# Fitting a nanobody to a CENP-V/GFA domain

A surface that mixes charged side chains, exposed backbone and nonpolar patches poses a chemical problem: a binder must cover the nonpolar parts while replacing the water it strips from the polar ones. Here that surface belonged to a CENP-V/GFA domain-containing protein from Chaetomiaceae, and the binder was a 126-residue nanobody. All structures and binding effects below were computed, and none was measured.

Target sequence: MGCADDSKARSLEPRGQDVGIPPCPPLSAAINISWVRSNGDTYGTPYAAPPFSGDEPAPAGFEDGKTYHGSCHCGAVTTAVRVKGSLEDGTYDGRLMECNCSYCRTGGFVWIYPQSNQLAIQGRDNLSYYKFGNTIWRKLFCKTCGVYIGSEVNPDLTAEEIAALPEMYQQFRTNHINTQPLNLRLINGLDVKSLKPLRGDGWSKQDPPYVYP

Starting nanobody: QVQLVESGGGSVQAGGSLRLSCAASGNIRDLNALGWFRQAPGKEREGVAALNRFLLLNYYADSVKGRFTVSLDNAKNTVYLQMNSLKPEDTALYYCAAVEQVDTNDYLDPSEYDYWGQGTQVTVSA

Backbone model:
């Protein structure tokens, strides 16, 4: 906002901008680009998130909820999610989680856990899938730009493969059959940095344990 | 710096119901397991019901299965124990407990838990 600078914000600036903001210059001098604080919207053509154009989810019981749109970087995959409460003000009633498992640590994901009727994904033909471990989940990512979208229960497990899982994992799968974790960093305009996700301990629950290559 | 505060205890006749609450506050972001434990006079503390917030799995002692339900309100950081069809044997001091992780996967083992509330008394008269 013009003439004063937050010292925490200066830690993200180029070298040499660590002093306080000088008195406001005349408007014509402020047009000099060297004094304009940069964000992605100021110094060039800002990134415009690709729009979601499909039918938004409208599950019963969510009439007082809030819908959020998101996308991968290239736009081939877009999402809409309807939640109860609001992500920004802490009234969201679901899980808001970071996970420390071998997969999640590499991407820095923040997850929410909508049910299938709360989430719409456009462009599923552009998804690719990654599975590891006991393969109960498959991870969804855009095959064009590589952005991770979410997770879903792996539909390729046979009844025999499911029955061979330890009972705990069979119950886990059943409890999550309609759960579609969503990478919250996809949500357009959401300040994920201001959120306080719970820290899940997926690392200690990996079976088999992860071994570094 | 974790605080757990139980409420909802009291006296009830056999067959009745009570709902216990445990409000968690402080540095709670790392707490993956929360549970209810109880201790009757002259007995050791025992696990009643617990949940893993990450896996969404609930665990129950055999003596309470079908009668008690543990649940979590994430927005309020409050874990509940709904106790139905109460029996005189359920009379005990009920504790809320929490821990960052349960190393042995025995979510009803009191020795796994680091943080404890003060307890709330439940008395079930015949």
């Amino acid at each position: 906002m013009g003439c004063a600078d937050d010292s925490k914000a200066r830690s993200l600036e180029p070298r040499g901008q660590d002093v306080g903001i000088p008195p406001c210059p005349p408007l014509s001098a402020a047009i000099n680009i060297s004094w304009v604080r940069s964000n992605g919207d100021t110094y060039g053509t800002p990134y415009a998130a690709p729009p979601f154009s499909g039918d938004e989810p409208a599950p019963a019981g969510f009439e007082d909820g809030k819908t959020y749109h998101g996308s991968c970087h290239c736009g081939a995959v877009t999402t809409a999610v309807r939640v109860k409460g609001s992500l920004e003000d802490g009234t969201y009633d679901g899980r808001l989680m970071e996970c420390n498992c071998s997969y999640c640590r590499t991407g820095g994901f923040v997850w929410i856990y909508p049910q299938s009727n709360q989430l719409a994904i456009q462009g599923r033909d552009n998804l690719s899938y990654y599975k590891f471990g006991n393969t109960i989940w498959r991870k969804l990512f855009c095959k064009t730009c590589g952005v991770y979208i979410g997770s879903e229960v792996n539909p390729d497990l046979t009844a025999e493969e499911i029955a061979a899982l330890p009972e705990m994992y069979q119950q886990f799968r059943t409890n999550h059959i309609n759960t579609q974790p969503l990478n919250l960093r996809l949500i357009n305009g959401l300040d994920v940095k201001s959120l306080k996700p719970l820290r899940g301990d997926g690392w200690s629950k990996q079976d088999p344990p992860y071994v570094y290559p | 710096q974790v605080q757990l505060v139980e409420s909802g205890g009291g006296s009830v006749q056999a067959g009745g119901s009570l709902r216990l609450s445990c409000a968690a506050s402080g540095n709670i972001r790392d707490l993956n397991a929360l549970g209810w434990f109880r201790q009757a006079p002259g007995k050791e503390r025992e696990g009643v019901a617990a949940l893993n917030r990450f896996l969404l799995l609930n665990y129950y002692a055999d003596s309470v299965k079908g009668r008690f339900t543990v649940s979590l309100d994430n927005a309020k950081n409050t874990v509940y124990l709904q106790m139905n069809s109460l029996k005189p044997e359920d009379t005990a001091l009920y504790y809320c407990a929490a821990v960052e992780q349960v190393d042995t996967n025995d979510y009803l083992d009191p020795s796994e838990y680091d943080y404890w509330g003060q307890g709330t008394q439940v008395t079930v008269s015949a």

Numbering is sequential along each chain and follows no antibody scheme. In the starting model, CDR1 lay along target residues 196–201, CDR2 met the strand bearing M97 and the helix bearing F172, and CDR3 reached S204 and K205. Each candidate was built from the current lead, initially the starting nanobody, and every substitution refers to the binder.

## CDR1 and the neighboring loops

The first candidate, R29Q + V99A + Q101E, was predicted to bind far less well than the current lead. It yielded no reliable pose. Binder R29 had formed a salt bridge with target E98, which neutral glutamine cannot reproduce. Binder Q101 had rested against target D201, where a glutamate might be repelled, while binder V99 had no stable contact. Either charge change could have been responsible.

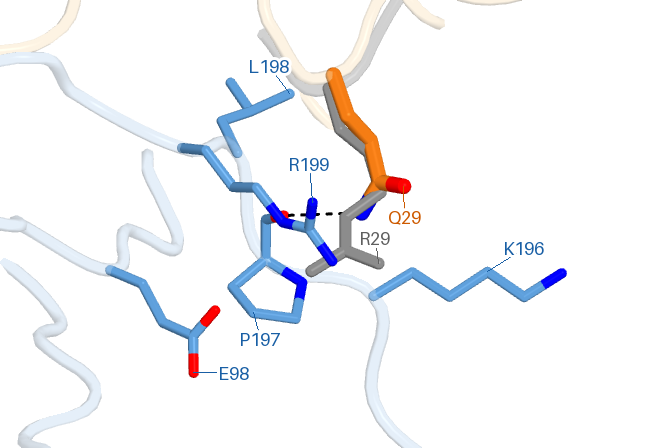
R29Q beside target E98 and K196–R199, with the old side chain gray, the new one orange and target residues blue. These views use one predicted model apiece and draw its polar contacts as dashes; the text goes by what most predictions agree on, which may be fewer bonds.

Against the current lead, L31E lost heavily on predicted affinity. The model could not place it with confidence, yet this CDR1 leucine had made no steady contact with the target. The contacts did not explain the result.

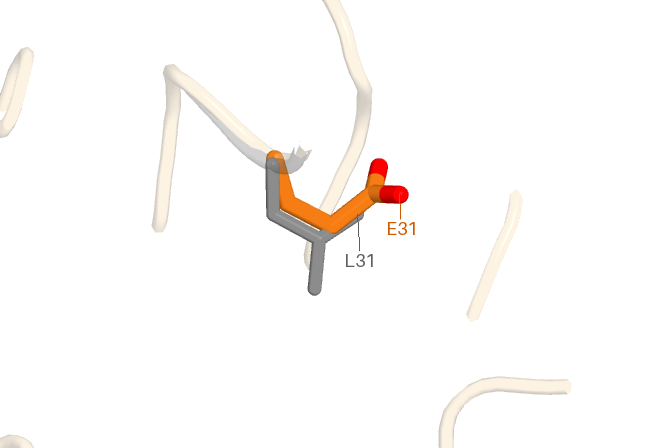
L31E laid onto the earlier design's pose, with no target residue close enough to draw.

Compared with the current lead, N32Y + L56W + N105Q ranked far lower for predicted binding. No dependable pose emerged. Binder N32 had hydrogen-bonded to the backbone of target R199 and D201, binder L56 had lain against target R95 and H176, and binder N105 had hydrogen-bonded to target K205. All three replacements were larger, so crowding was plausible, although it could not be assigned to one position.

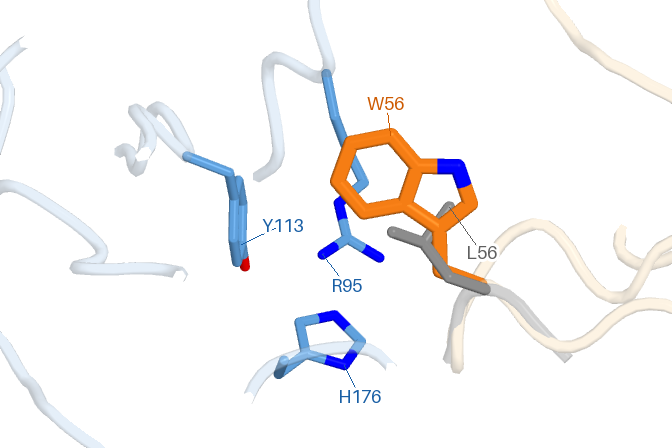
L56W near target R95, Y113 and H176.

## CDR2 and the helical face

The modelled binding of L56I was about equal to that of the current lead, which stayed in place. Like leucine, isoleucine touched target R95 and H176, and its backbone also hydrogen-bonded to target N175. Moving the branch point of the side chain apparently mattered little.

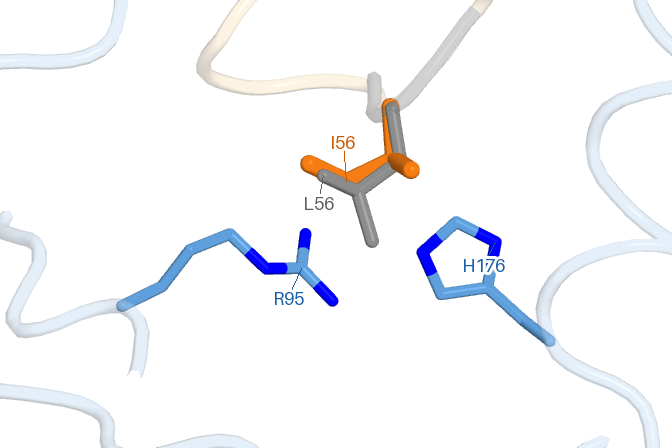
L56I beside target R95 and H176.

Prediction placed I28M + L55M + T104S above the current lead, and all three substitutions were carried forward. Binder L55 had contacted only target F172, whereas methionine also reached M168, Y169 and K205. Its longer, flexible chain probably suited this largely nonpolar patch. Elsewhere, binder R29, F54 and N105 gained packing against target R199, K205 and M168, respectively. Binder position 28 still only grazed target L198, and 104 remained without stable contact. L55M was thus the likeliest contributor, though it was not tested alone.

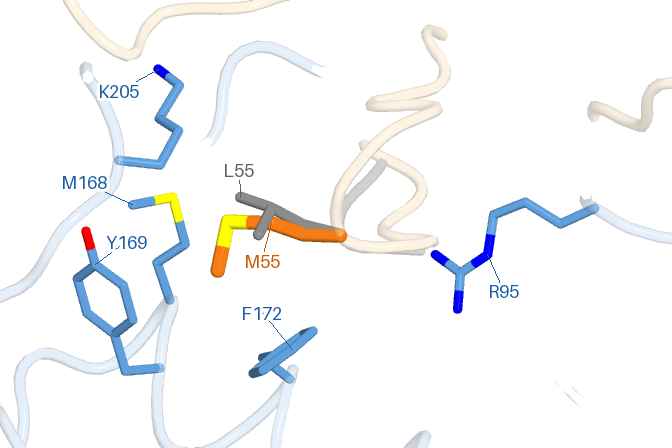
L55M among target R95, M168, Y169, F172 and K205.

L31P + L56F + L57N fell far short of the current lead in predicted affinity. Its position on the target was uncertain. Binder L57 had covered target M168 and Q171, a role less suited to polar asparagine. Phenylalanine added bulk where binder L56 had met target R95 and H176, and proline may have distorted CDR1. These effects could not be separated.

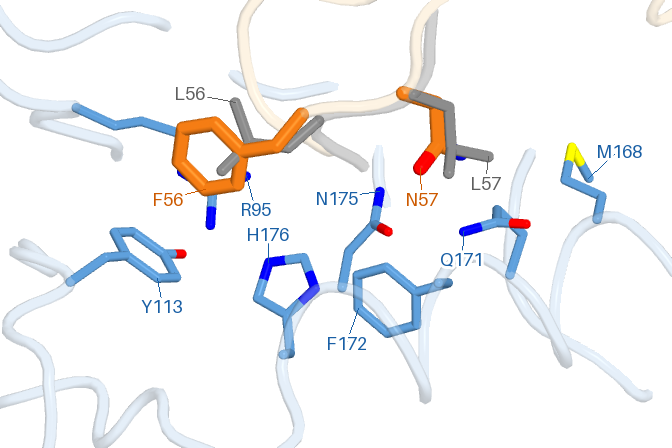
L56F + L57N laid onto the earlier design's pose, near target R95, M168, Q171, F172 and H176.

## The CDR3 periphery and the flanks of CDR2

Set against the current lead, E112Q ranked lower for predicted binding. Neither residue at this CDR3 position contacted the target steadily, although binder F54 lost its packing against target K205. Removing the charge may have acted indirectly, but the contacts gave no clear cause.

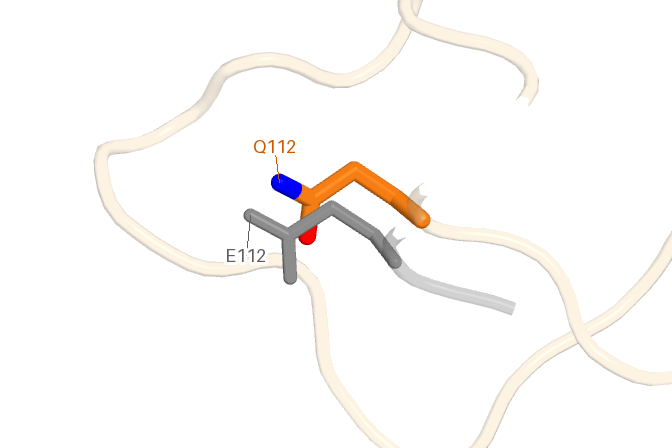
E112Q, with no target residue close enough to draw.

The computed binding of R53G was weaker than that of the current lead. Arginine had packed against target L198, while glycine only brushed R95, M97 and L198. Binder residues 55 and 56 gained backbone hydrogen bonds to target H176, and 56 reached target Y113. However, binder N32 lost its bond to the target D201 backbone, and binder F54 lost its backbone bond to target R95. A more flexible CDR2 had perhaps shifted, trading useful contacts for poorer ones.

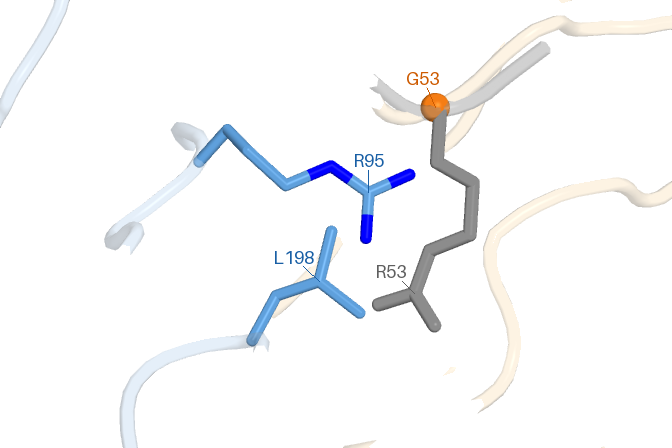
R53G near target R95 and L198.

The calculation put L56S ahead of the current lead, making it the new lead. Serine kept the contact with target R95 and the backbone hydrogen bond to N175, but no longer touched H176. Binder N74, A75 and Q101 gained packing against target D93, T91 and K205, respectively, while binder M55 lost K205. A small polar residue may have suited these polar neighbors and let the framework settle closer.

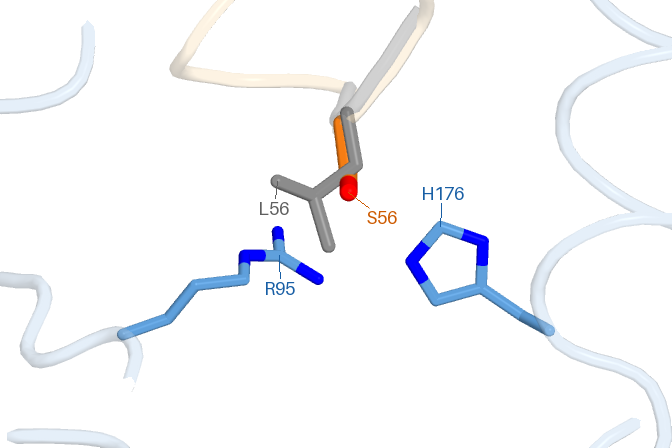
L56S beside target R95 and H176.

Against the current lead, L31Y + R53F + N105V lost by a wide margin on predicted affinity. No convincing complex was obtained. Valine could not preserve the side-chain hydrogen bonding available to binder N105 at target K205. The two aromatic rings also changed the shapes presented near target L198, so the blame could not be placed on valine alone.

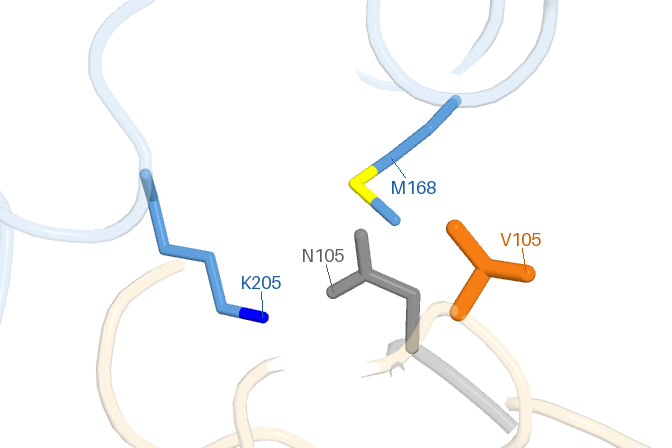
N105V laid onto the earlier design's pose, near target M168 and K205.

## CDR3 and the center of CDR2

Benchmarked against the current lead, L31E + E100R ranked higher for predicted binding, and both substitutions were kept. Binder E100 had made no steady contact, but arginine formed a salt bridge with target D201. Binder E31, like leucine, only skimmed target L198. The packing of binder R29 on target R199 and of binder A75 on target T91 was lost. Since L31E alone had fared badly in the starting nanobody, the charge reversal at 100 was the likelier source of the gain, although the background had also changed.

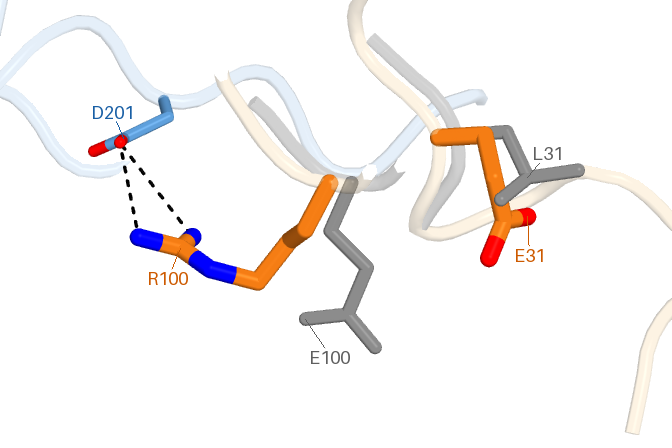
E100R + L31E, with target D201.

The predicted binding of M55L + S56P was far worse than that of the current lead. Its pose could not be established. The pair replaced the binder's methionine against target M168, Y169 and F172 and its serine against target R95. Leucine at 55 had been compatible with the starting pose, so suspicion fell more on proline, which restricts the backbone and lacks an amide hydrogen.

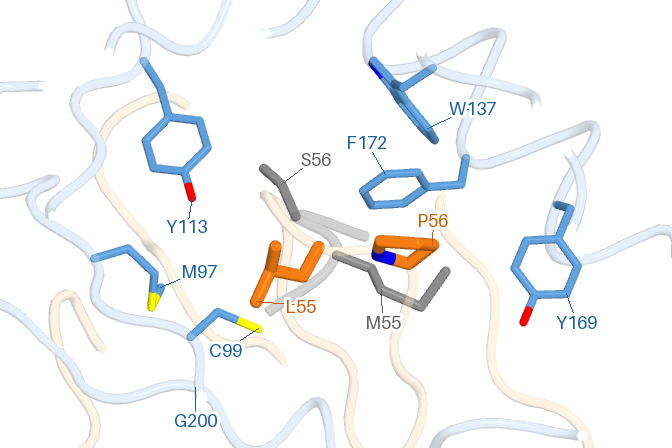
M55L + S56P near target M97, C99, Y113, W137, Y169, F172 and G200.

Modelling placed R53P far below the current lead. It too gave no trustworthy pose. Together with the glycine result, this suggested that binder R53 mattered both for its packing against target L198 and for the shape of CDR2.

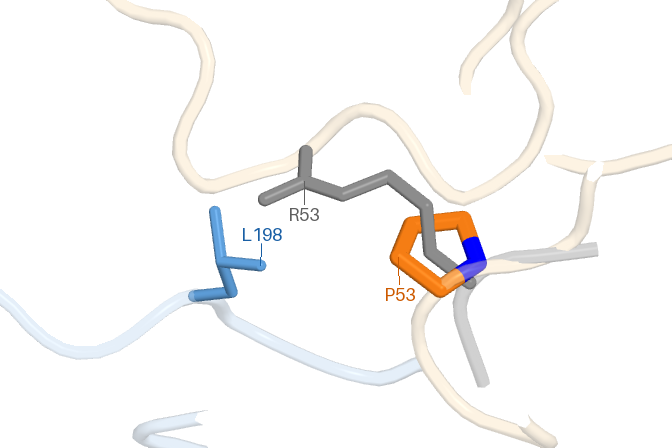
R53P beside target L198.

N32Q + F54I + R100S trailed the current lead badly on predicted affinity. Here a pose remained to be examined. Binder Q32 still touched target D201 but lacked asparagine's hydrogen bonds to the target backbone. Binder I54 retained target R95, M97 and G200 and gained L198, but lost C99, D201, G202 and K205. Binder S100 offered no salt bridge, and binder Y107 lost its hydrogen bond to target K205. Several interactions had gone together, so no single loss could be held responsible.

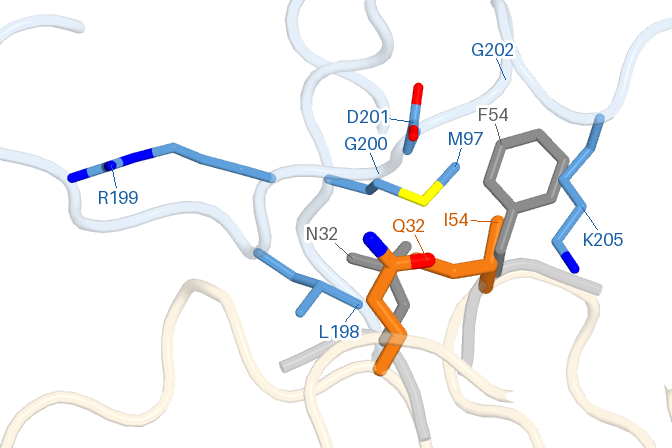
F54I + N32Q among target M97, L198–G202 and K205.

Compared with the current lead, Y59N ranked about equally for predicted binding and was not adopted. The CDR2 tyrosine had scarcely reached target M168, and asparagine made no steady contact, consistent with a peripheral position.

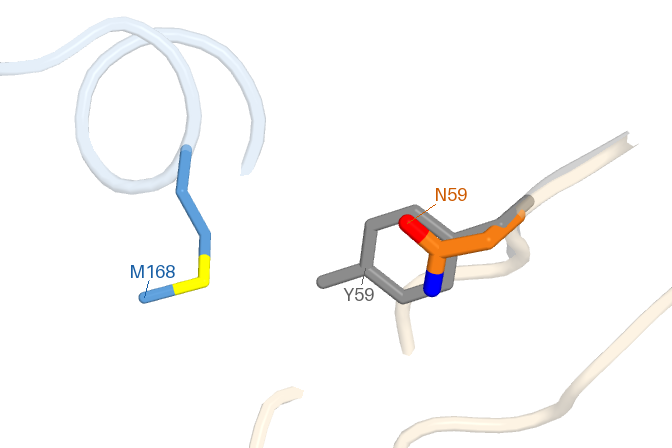
Y59N near target M168.

The modelled binding of F54L + R100F was much poorer than that of the current lead. No pose could be assigned confidently. Leucine probably could not cover the surface that binder F54 had spanned, from target M97 and C99 to G202, and phenylalanine at 100 could not form a salt bridge with target D201. Again the two positions had changed together, leaving their separate contributions unknown.

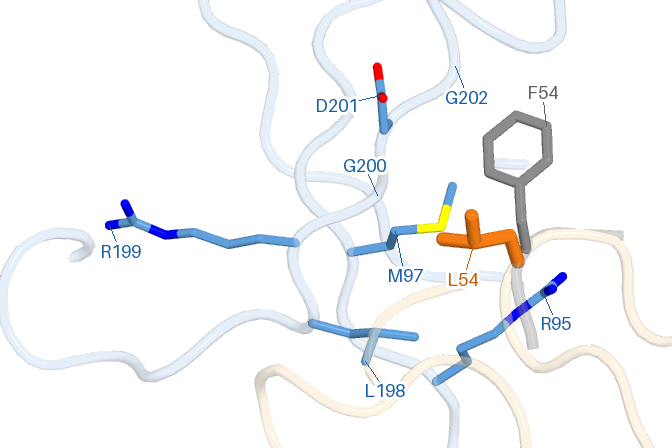
F54L near target R95, M97 and L198–G202.

## The whole interface

The best design carried I28M + L31E + L55M + L56S + E100R + T104S. It was predicted to bind far better than the starting nanobody, with a confidently modelled interface.

Final nanobody: QVQLVESGGGSVQAGGSLRLSCAASGNMRDENALGWFRQAPGKEREGVAALNRFMSLNYYADSVKGRFTVSLDNAKNTVYLQMNSLKPEDTALYYCAAVRQVDSNDYLDPSEYDYWGQGTQVTVSA

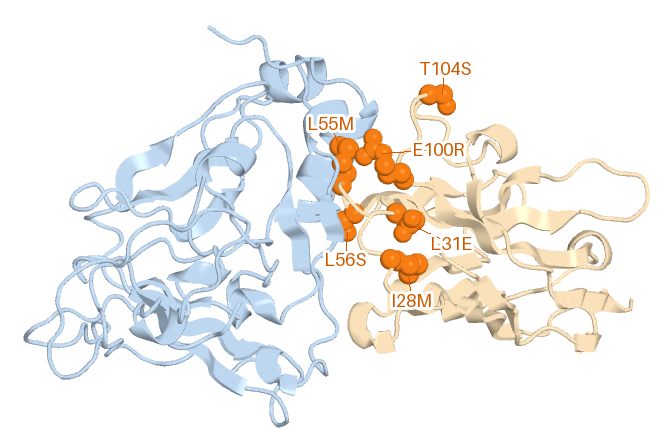
The final complex, with the target pale blue, the binder pale orange and side chains that differ from the start as orange spheres.

The predictions favored a nonpolar CDR2 center: an aromatic ring at binder position 54 over target M97, C99 and G200–G202, a flexible methionine at 55 against target M168, Y169 and F172, and leucine at 57 on the same helix. Beside these, they favored small, polar serine at 56 and arginine at 53.

Around that center, the favored design matched charges, pairing binder R29, D30 and R100 with target E98, R199 and D201, respectively. Binder N32 hydrogen-bonded to the target backbone, Q101 to target D201 and S204, and N105 and Y107 to target K205. Much of this pattern rested on modelled contacts and combined substitutions.

The predictions argued against glycine or proline at binder position 53 and against neutralizing binder E112. Less directly, they disfavored aromatic residues or proline at 56, a longer side chain at 32, and giving up both the ring at 54 and the positive charge at 100.